# Antibody Fv variants against a Flavobacteriaceae monooxygenase

The binder covers a surface of helix, strand and adjoining loops on an antibiotic biosynthesis monooxygenase from a Flavobacteriaceae bacterium. All structures and binding outcomes here are computed, not measured.

Target sequence: MHILNITFSVDPSVEEGFVSAVQQQIIPKLDHKSSLLRIHSDANTHPTFGLQIEFDSSSAVRDFKNIGLESIYQQLHTPFPNKWVSFATELEKLIP

Starting Fv: VH: EVQLLESGGRLVQPGGSLTLSCAASGFTIRENEVSWLRQAPGKGLEWVSGITEYAGVTYYAASVKGRFTISRDNSKNTLYLQMNSLTADDTAVYYCAKTKQEPPLPFYFYYWGQGTLVTVSS VL: DIQMTQSPSTLSASVGDRVNITCRASQSIGKNLAWYQQKPGKAPKFLMYKASNLLTGVPSRFSGSGSGTEFTLTISSLQPDDFATYYCQHGSFHTYTFGQGTKVEIK

This is the structural model for those sequences.
């Protein structure tokens, strides 16, 4: 199993709306099992979240990055311009 | 080893146009936020323009908005800056730079090219 | 827009001196501030983030302090390699502002 983890750092002024948009607009449209996580770290300067999306293979992750990830980012840029940044990481689950 | 290499800087006349290139290696340009910055001779640093990962949303400093266009060619892993209606105030060394977007570094330019000089004079 | 103002613009110092460079923001920016070093003819070098966190490889004689609107870069004992121009920088989601720079020169 492979997981695409998208870390979001979000301006506090839009935190509630951003989380709601991911929960209500992004996640329901995904054809993949997904979770939205709050990330707790002393290193973080802004509210930080992880959207984790599950895939059967590394090639499925790459295909999703090419089309699906661009769509997610476009959907989030429209209501929240200049209010967030992201970083995407592929994870491989080693132990079920 | 992230590397950025700017090119295309030269002497141009006022009102002229010029396109700068930045060849990237050690990272995929489509997957990262990348920016152009500049420094006039004997002056400080100024952020000019940026383009976001994947969606490719573009941002511009007020001083260049409407005259400059940032773009990328993902197949060539290259960033561009199209500069139009140039004036003497645009004379500078132009740098391409990238942030390290993972926390805690998303707002800081960790990697820089060596720069390319643009001179606008009659 | 947030304005970043550095002082002094130029500082003359000798090897071994303690040097302080100040950066002021026009409104509170928390600790969201970086420092850069630039030598003539070279690209800027990223020194520290979050006002006080040194990057790997930056000598321990460099330190940073401050939060809100007032920030200080300190060099505890100036070395020949430290004669350069120093910039503070604030960044927010896709917008970035630099101070005008502080040049540290040989006295």
């Amino acid at each position: 199993m492979h997981i695409l983890n998208i870390t979001f750092s979000v301006d506090p002024s839009v935190e509630e709306g951003f989380v709601s948009a991911v929960q209500q607009q992004i996640i329901p449209k995904l054809d993949h099992k997904s979770s939205l996580l709050r990330i707790h770290s002393d290193a973080n300067t802004h509210p930080t979240f992880g959207l984790q999306i599950e895939f059967d293979s590394s090639s499925a992750v790459r295909d999703f990055k090419n089309i699906g990830l661009e769509s997610i980012y476009q959907q989030l840029h429209t209501p929240f311009p200049n209010k967030w940044v992201s970083f995407a990481t592929e994870l491989e689950k080693l132990i079920p | 080893e992230v590397q950025l290499l700017e090119s295309g800087g030269r002497l141009v006349q006022p009102g002229g146009s010029l396109t700068l290139s930045c060849a990237a290696s050690g990272f995929t340009i489509r997957e990262n936020e990348v920016s152009w910055l500049r420094q006039a001779p004997g002056k400080g640093l100024e952020w000019v323009s940026g383009i976001t990962e994947y969606a490719g949303v573009t941002y511009y400093a007020a001083s260049v908005k409407g005259r400059f266009t940032i773009s990328r060619d993902n197949s060539k892993n290259t960033l561009y800056l199209q500069m139009n209606s140039l004036t003497a105030d645009d004379t500078a060394v132009y740098y391409c730079a990238k942030t390290k977007q993972e926390p805690p570094l998303p707002f800081y330019f960790y990697y820089w090219g060596q720069g390319t000089l643009v001179t606008v004079s009659s | 827009d947030i304005q970043m103002t550095q002082s002094p613009s130029t500082l003359s110092a000798s090897v071994g001196d303690r040097v302080n460079i100040t950066c002021r923001a026009s409104q509170s920016i928390g600790k969201n501030l970086a420092w850069y070093q630039q030598k003539p003819g070279k690209a800027p070098k990223f020194l520290m983030y979050k006002a006080s966190n040194l990057l790997t490889g930056v000598p321990s004689r460099f330190s940073g302090s401050g939060s809100g609107t007032e920030f200080t870069l300190t060099i505890s004992s100036l070395q020949p390699d430290d004669f350069a121009t120093y910039y503070c920088q604030h960044g927010s989601f896709h917008t970035y502002t630099f101070g005008q720079g502080t040049k540290v020169e040989i006295k």

Numbering runs sequentially along each chain rather than following an antibody scheme. Numbered residues without a heavy-chain or light-chain label are the target's.

## 1. Heavy-chain Gln101 and Pro106

The first mutant has asparagine in place of heavy-chain Gln101 and isoleucine in place of heavy-chain Pro106, CDR-H3 residues that touch the target's Phe87 and Val85, respectively. Predicted binding improves, and both replacements are kept. Both new side chains meet Val85. Isoleucine may suit this hydrophobic strand residue, but neither replacement is tested alone.

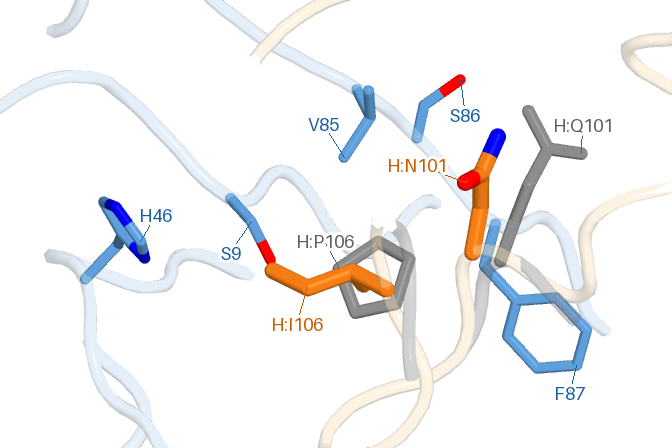
Heavy-chain Asn101 and Ile106 near Val85 and Phe87, with old side chains gray, new ones orange and target residues blue. The close-ups each come from a single predicted structure, whose polar contacts are dashed; the text follows the consensus of the predictions, so the two can differ.

## 2. Heavy-chain Val57 and Pro104

This mutant carries isoleucine in place of heavy-chain Val57, which contacts His77, and leucine in place of heavy-chain Pro104, which contacts Ala43. Its modelled interaction is stronger than that of the best design so far, so both are carried forward. The partners stay the same, perhaps better covered by larger aliphatic groups. Heavy-chain Asn101 shifts to Phe87, and heavy-chain Phe107 gains Thr45.

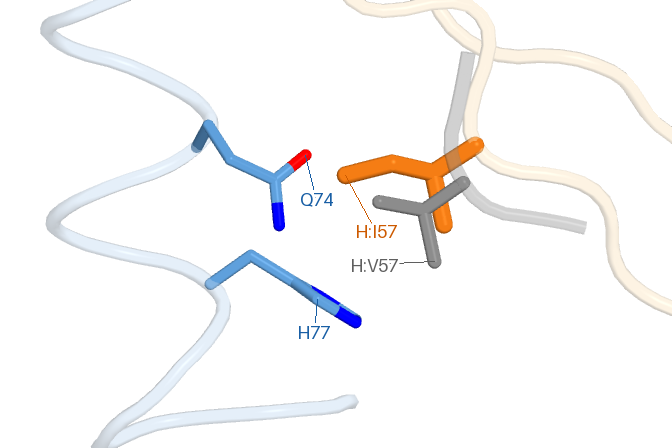
Isoleucine in place of heavy-chain Val57, beside Gln74 and His77.

## 3. Heavy-chain Tyr54 and Ile57

Alanine stands in place of heavy-chain Tyr54, which lies along Lys65, Leu69 and Tyr73, and leucine in place of heavy-chain Ile57, beside His77. The interface is predicted to be far less stable, and neither is kept. The leucine retains His77, while the alanine loses Lys65. Removing the ring from the helix is a plausible cause, though not an isolated one.

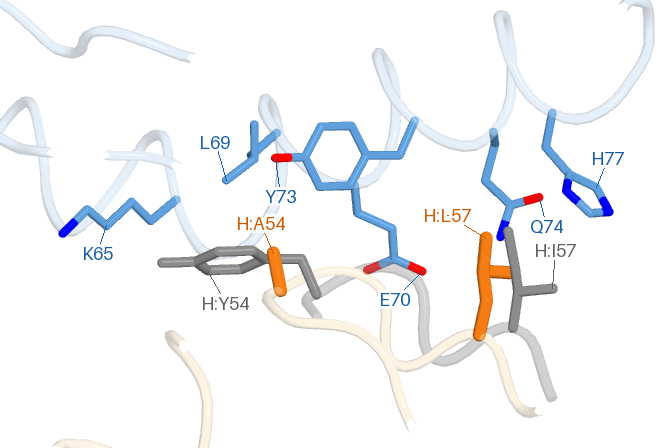
Heavy-chain Ala54 and Leu57 near Lys65, Leu69, Tyr73 and His77.

## 4. Heavy-chain Tyr54 and Tyr59

Here arginine is in place of the helix-facing heavy-chain Tyr54, and tryptophan in place of heavy-chain Tyr59, which grazes His77 and Asn82. The pair is a heavy loser for predicted binding and is dropped. The tryptophan hydrogen-bonds to Asn82, and the arginine to Asn66 and the Lys65 backbone. However, the arginine loses Leu69 and brings positive charge near Lys65, while other hydrogen bonds to Lys65 and Ser86 disappear. These costs may outweigh the gains.

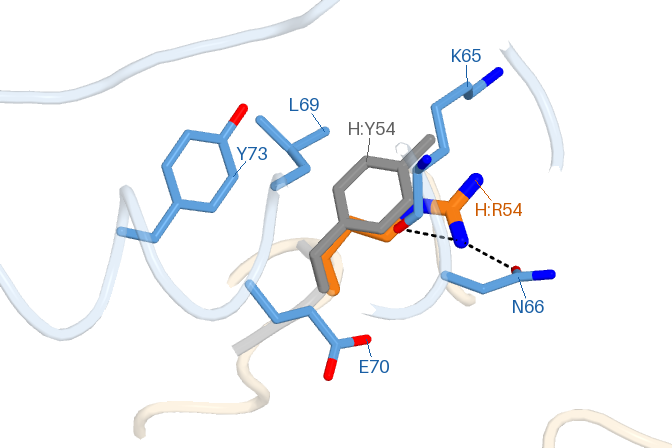
Arginine in place of heavy-chain Tyr54, near Lys65, Asn66, Leu69 and Tyr73.

## 5. Heavy-chain Glu102

This mutant has threonine in place of heavy-chain Glu102, which only brushes Phe87. Computed binding is on par with the best design so far, which stands. The threonine's contact is equally marginal, suggesting that the charge is dispensable.

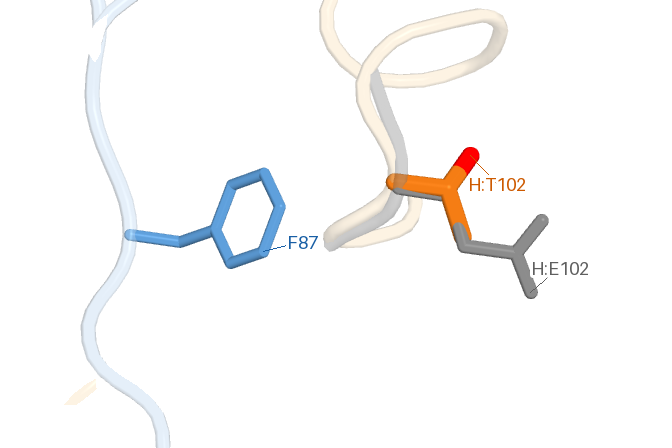
Threonine in place of heavy-chain Glu102, near Phe87.

## 6. Heavy-chain Glu102 and Phe107

Tyrosine is in place of heavy-chain Glu102, at the fringe of Phe87, and glutamine in place of heavy-chain Phe107, which touches Thr45, His46 and Val85. The modelled interaction is much weaker, and both are discarded. The tyrosine finds no lasting partner, and the glutamine keeps only Val85. Lost aromatic packing probably contributes, although the tyrosine may too.

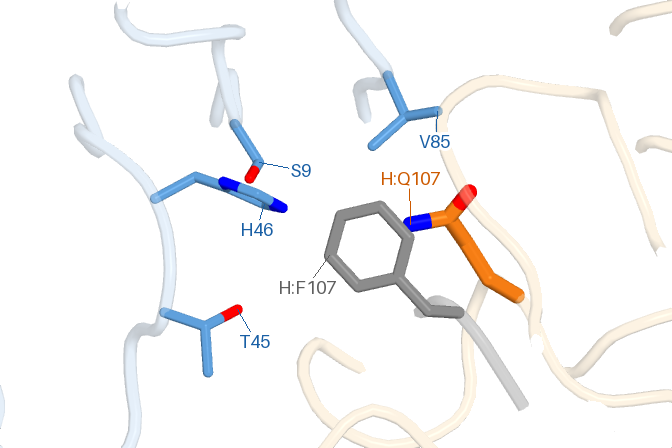
Glutamine in place of heavy-chain Phe107, near Thr45, His46 and Val85.

## 7. Light-chain Phe93

Leucine stands in place of light-chain Phe93, a CDR-L3 residue set among Val10, Asp11, His46 and the stretch from Asn82 to Val85. The predicted interface is far less stable, so phenylalanine stays. Leucine loses Val10 and Asn82. The pocket appears to need a broad, flat ring as well as hydrophobicity.

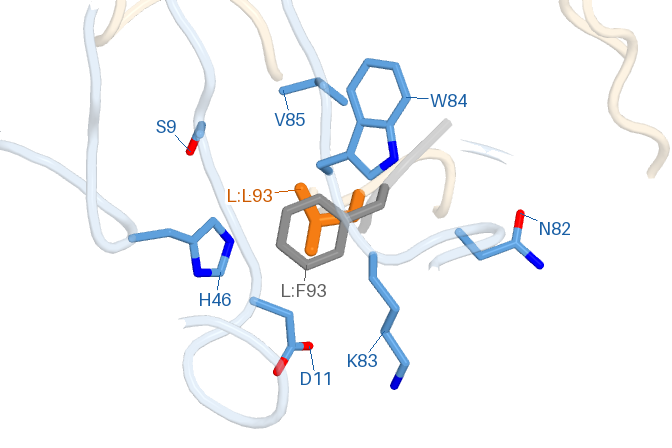
Leucine in place of light-chain Phe93, among Asp11, His46, Lys83, Trp84 and Val85.

## 8. Heavy-chain Tyr110

This mutant carries histidine in place of heavy-chain Tyr110, which has no persistent target contact. The replacement is neutral for predicted binding and is not adopted. Histidine also stays clear of the target, which likely explains the parity.

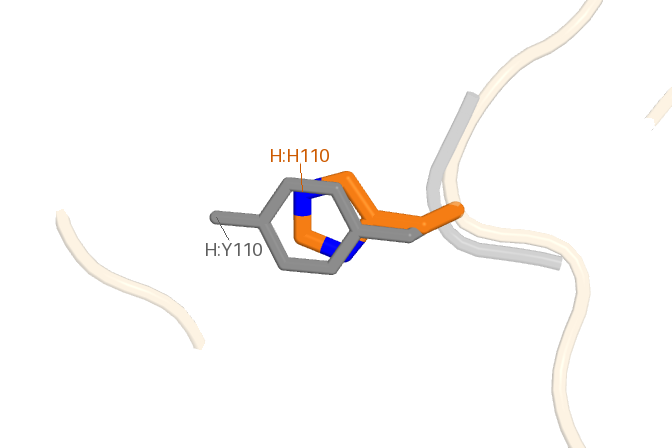
Histidine in place of heavy-chain Tyr110, with no target residue close enough to draw.

## 9. Heavy-chain Glu53 and Ile57

Aspartate is in place of heavy-chain Glu53, which touches Tyr73 and hydrogen-bonds to Ser86, and asparagine in place of heavy-chain Ile57, beside His77. Computed binding is about level, leaving the best design so far unchanged. The shorter acid loses its hydrogen bond, while the asparagine bonds to Gln74 and His77. The effects may cancel.

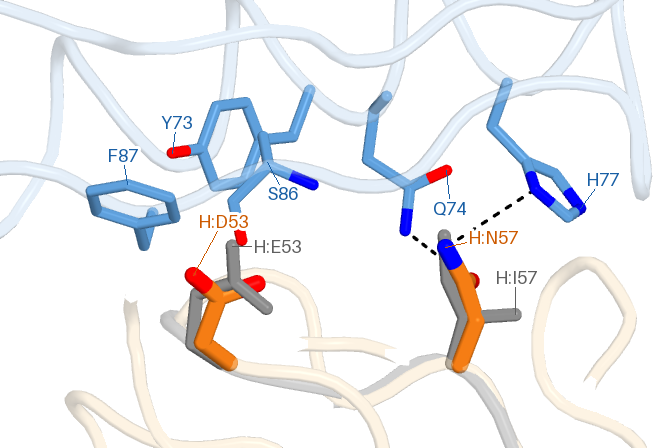
Heavy-chain Asp53 and Asn57 near Tyr73, Gln74, His77 and Ser86.

## 10. Heavy-chain Ala55

This mutant has leucine in place of heavy-chain Ala55, which scarcely reaches Glu70 and Tyr73. Its modelled interaction is stronger, and it becomes the best design so far. Leucine lies against Glu70, Tyr73, Gln74 and His77, apparently filling space along the helix that a methyl group leaves open. A salt bridge also appears between heavy-chain Glu31 and Lys65.

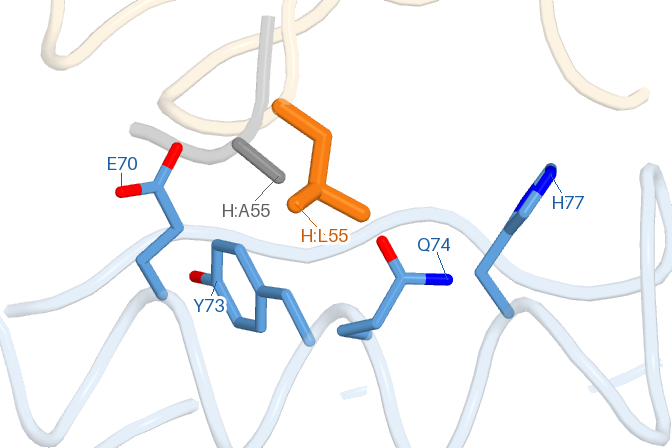
Leucine in place of heavy-chain Ala55, beside Glu70, Tyr73, Gln74 and His77.

## 11. Heavy-chain Arg30

Leucine stands in place of heavy-chain Arg30, a CDR-H1 residue that forms a salt bridge with Glu70 and a hydrogen bond to the Asn66 backbone. The interface is predicted to be less stable, so arginine is retained. Leucine makes no lasting contact, presumably lacking the reach and charge this polar site calls for.

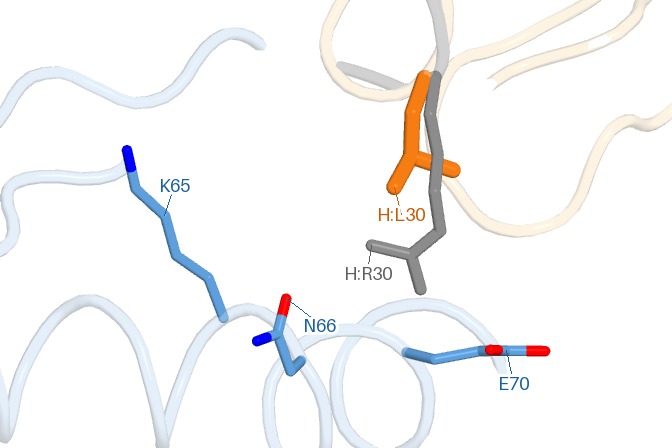
Leucine in place of heavy-chain Arg30, near Asn66 and Glu70.

## 12. Heavy-chain Tyr54 and Glu102

Methionine is in place of heavy-chain Tyr54, which covers Lys65, Leu69 and Tyr73, and valine in place of heavy-chain Glu102, at the edge of Phe87. The pair is a loser for predicted binding and is set aside. The methionine exchanges Lys65 for Glu70, while the valine remains peripheral. This mutant alone cannot assign the loss to either.

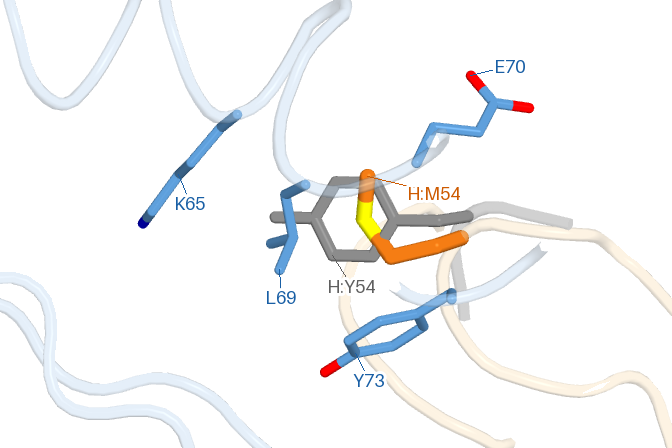
Methionine in place of heavy-chain Tyr54, near Lys65, Leu69, Glu70 and Tyr73.

## 13. Heavy-chain Glu102

Valine in place of heavy-chain Glu102, which skims Phe87, is now tested alone. Computed binding falls relative to the best design so far, and glutamate stays. Valine also skims Phe87, while heavy-chain Leu55 loses His77. The local contacts do not explain why valine costs more than the similarly shaped threonine. The previous mutant's loss therefore need not come from its methionine.

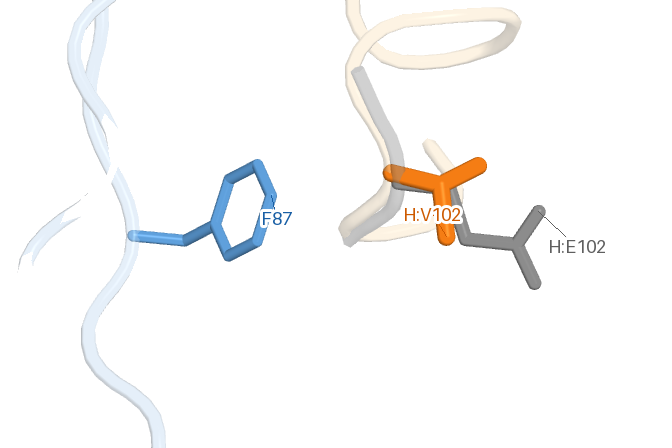
Valine in place of heavy-chain Glu102, near Phe87.

## 14. Heavy-chain Tyr59 and light-chain Phe93

This mutant carries serine in place of heavy-chain Tyr59, now hydrogen-bonded to Asn82, and asparagine in place of the pocket-filling light-chain Phe93. The modelled interaction is much weaker, and neither is kept. The serine loses touch with the target, and the asparagine retains only Lys83 and a hydrogen bond to Asp11. An underfilled pocket fits the leucine result in mutant 7, though the serine may add to the loss.

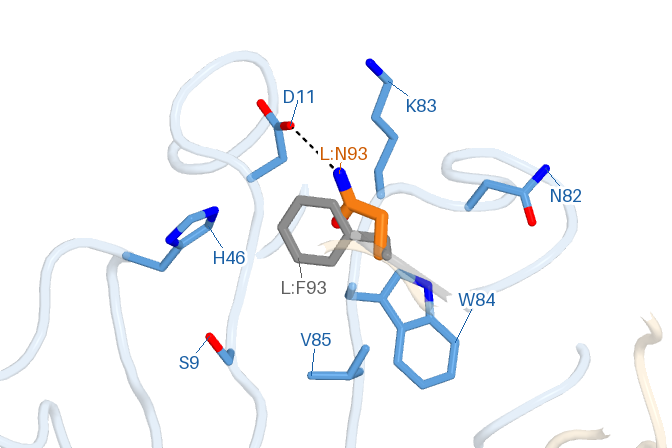
Asparagine in place of light-chain Phe93, near Asp11, His46, Lys83 and Trp84.

## 15. Heavy-chain Phe107

Serine stands in place of heavy-chain Phe107, which now spans Ser9, Thr45, His46 and Val85. The predicted interface is far less stable, and the mutant is dropped. Serine holds none of these contacts. This single replacement supports the inference from mutant 6 that the patch needs a large nonpolar side chain.

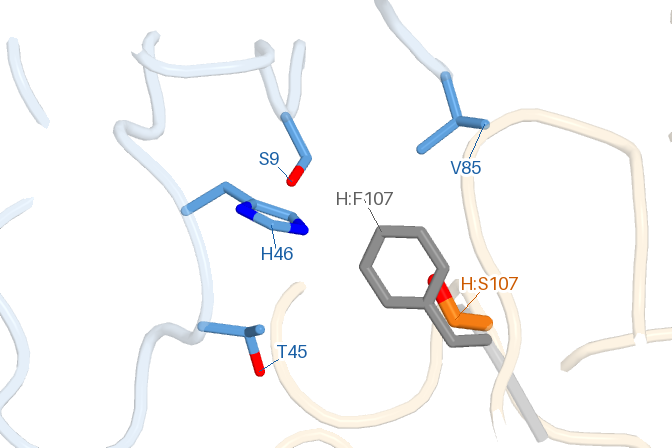
Serine in place of heavy-chain Phe107, near Ser9, Thr45, His46 and Val85.

## 16. Heavy-chain Ile57 and Asn101

Threonine is in place of heavy-chain Ile57, against His77, and methionine in place of heavy-chain Asn101, against Phe87. The pair is a heavy loser for predicted binding and is discarded. Both positions keep their partners, although heavy-chain Glu53 loses Tyr73. The contacts do not account for so large a drop.

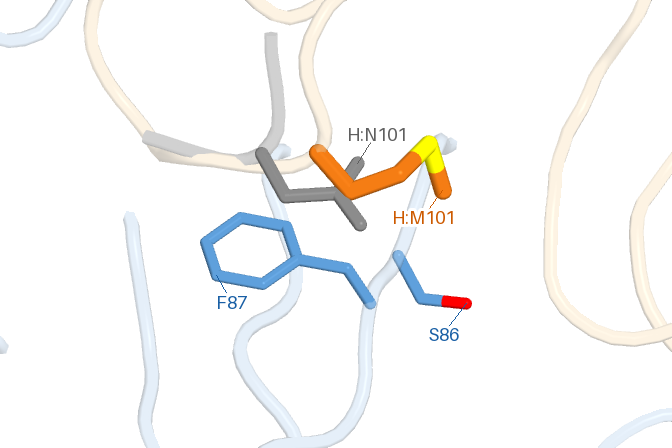
Methionine in place of heavy-chain Asn101, near Ser86 and Phe87.

## 17. Light-chain His94

This mutant has phenylalanine in place of light-chain His94, which touches Val85 and hydrogen-bonds to the Trp84 backbone. Computed binding declines, so histidine remains. Phenylalanine meets Asn82 and Val85, but its ring cannot form that hydrogen bond, a likely reason for the loss.

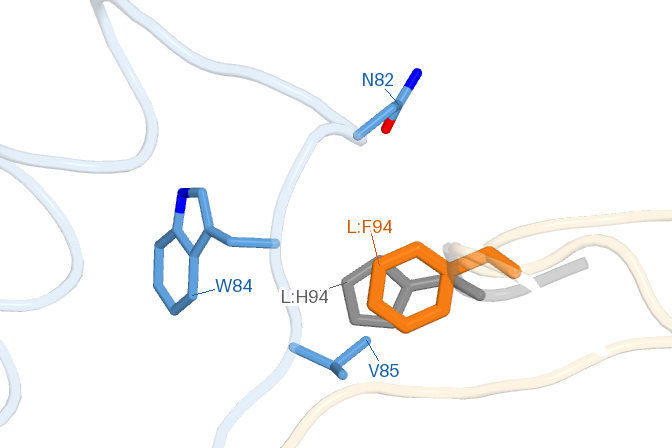
Phenylalanine in place of light-chain His94, near Asn82, Trp84 and Val85.

## Final design and target preferences

The best design overall is mutant 10, carrying heavy-chain Leu55, Ile57, Asn101, Leu104 and Ile106. Its interface is modelled with confidence, and its predicted binding is far better than that of the starting Fv.

Final Fv: VH: EVQLLESGGRLVQPGGSLTLSCAASGFTIRENEVSWLRQAPGKGLEWVSGITEYLGITYYAASVKGRFTISRDNSKNTLYLQMNSLTADDTAVYYCAKTKNEPLLIFYFYYWGQGTLVTVSS VL: DIQMTQSPSTLSASVGDRVNITCRASQSIGKNLAWYQQKPGKAPKFLMYKASNLLTGVPSRFSGSGSGTEFTLTISSLQPDDFATYYCQHGSFHTYTFGQGTKVEIK

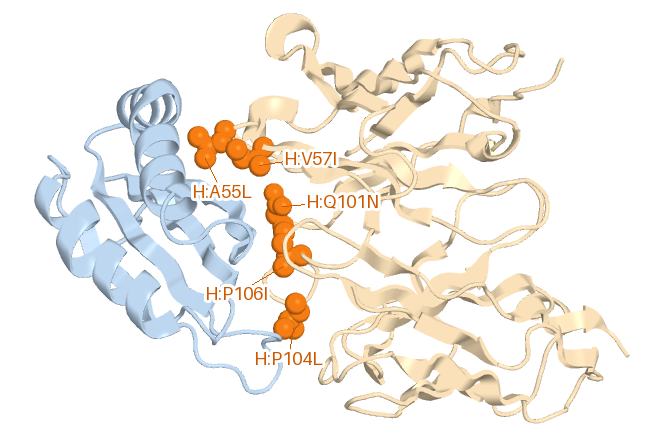
The final complex, with the target pale blue, the binder pale orange and side chains that differ from the start as orange spheres.

The predictions favor aromatic rings at light-chain 93, in the pocket between Val10, His46 and Trp84, and at heavy-chain 107, over Thr45, His46 and Val85. Along the helix, they favor leucine at heavy-chain 55 and probably tyrosine at heavy-chain 54, although the latter is only ever changed in pairs. Heavy-chain Ile57, Asn101, Leu104 and Ile106 also have support only from paired replacements.

The preferred polar contacts join heavy-chain Arg30 to Glu70 and Asn66, and light-chain His94 to the Trp84 backbone. Heavy-chain 110 tolerates histidine, and heavy-chain 102 tolerates threonine but not valine. The predictions argue against shrinking the aromatic anchors, exchanging those polar partners for nonpolar groups and, more tentatively, placing positive charge beside the target's Lys65.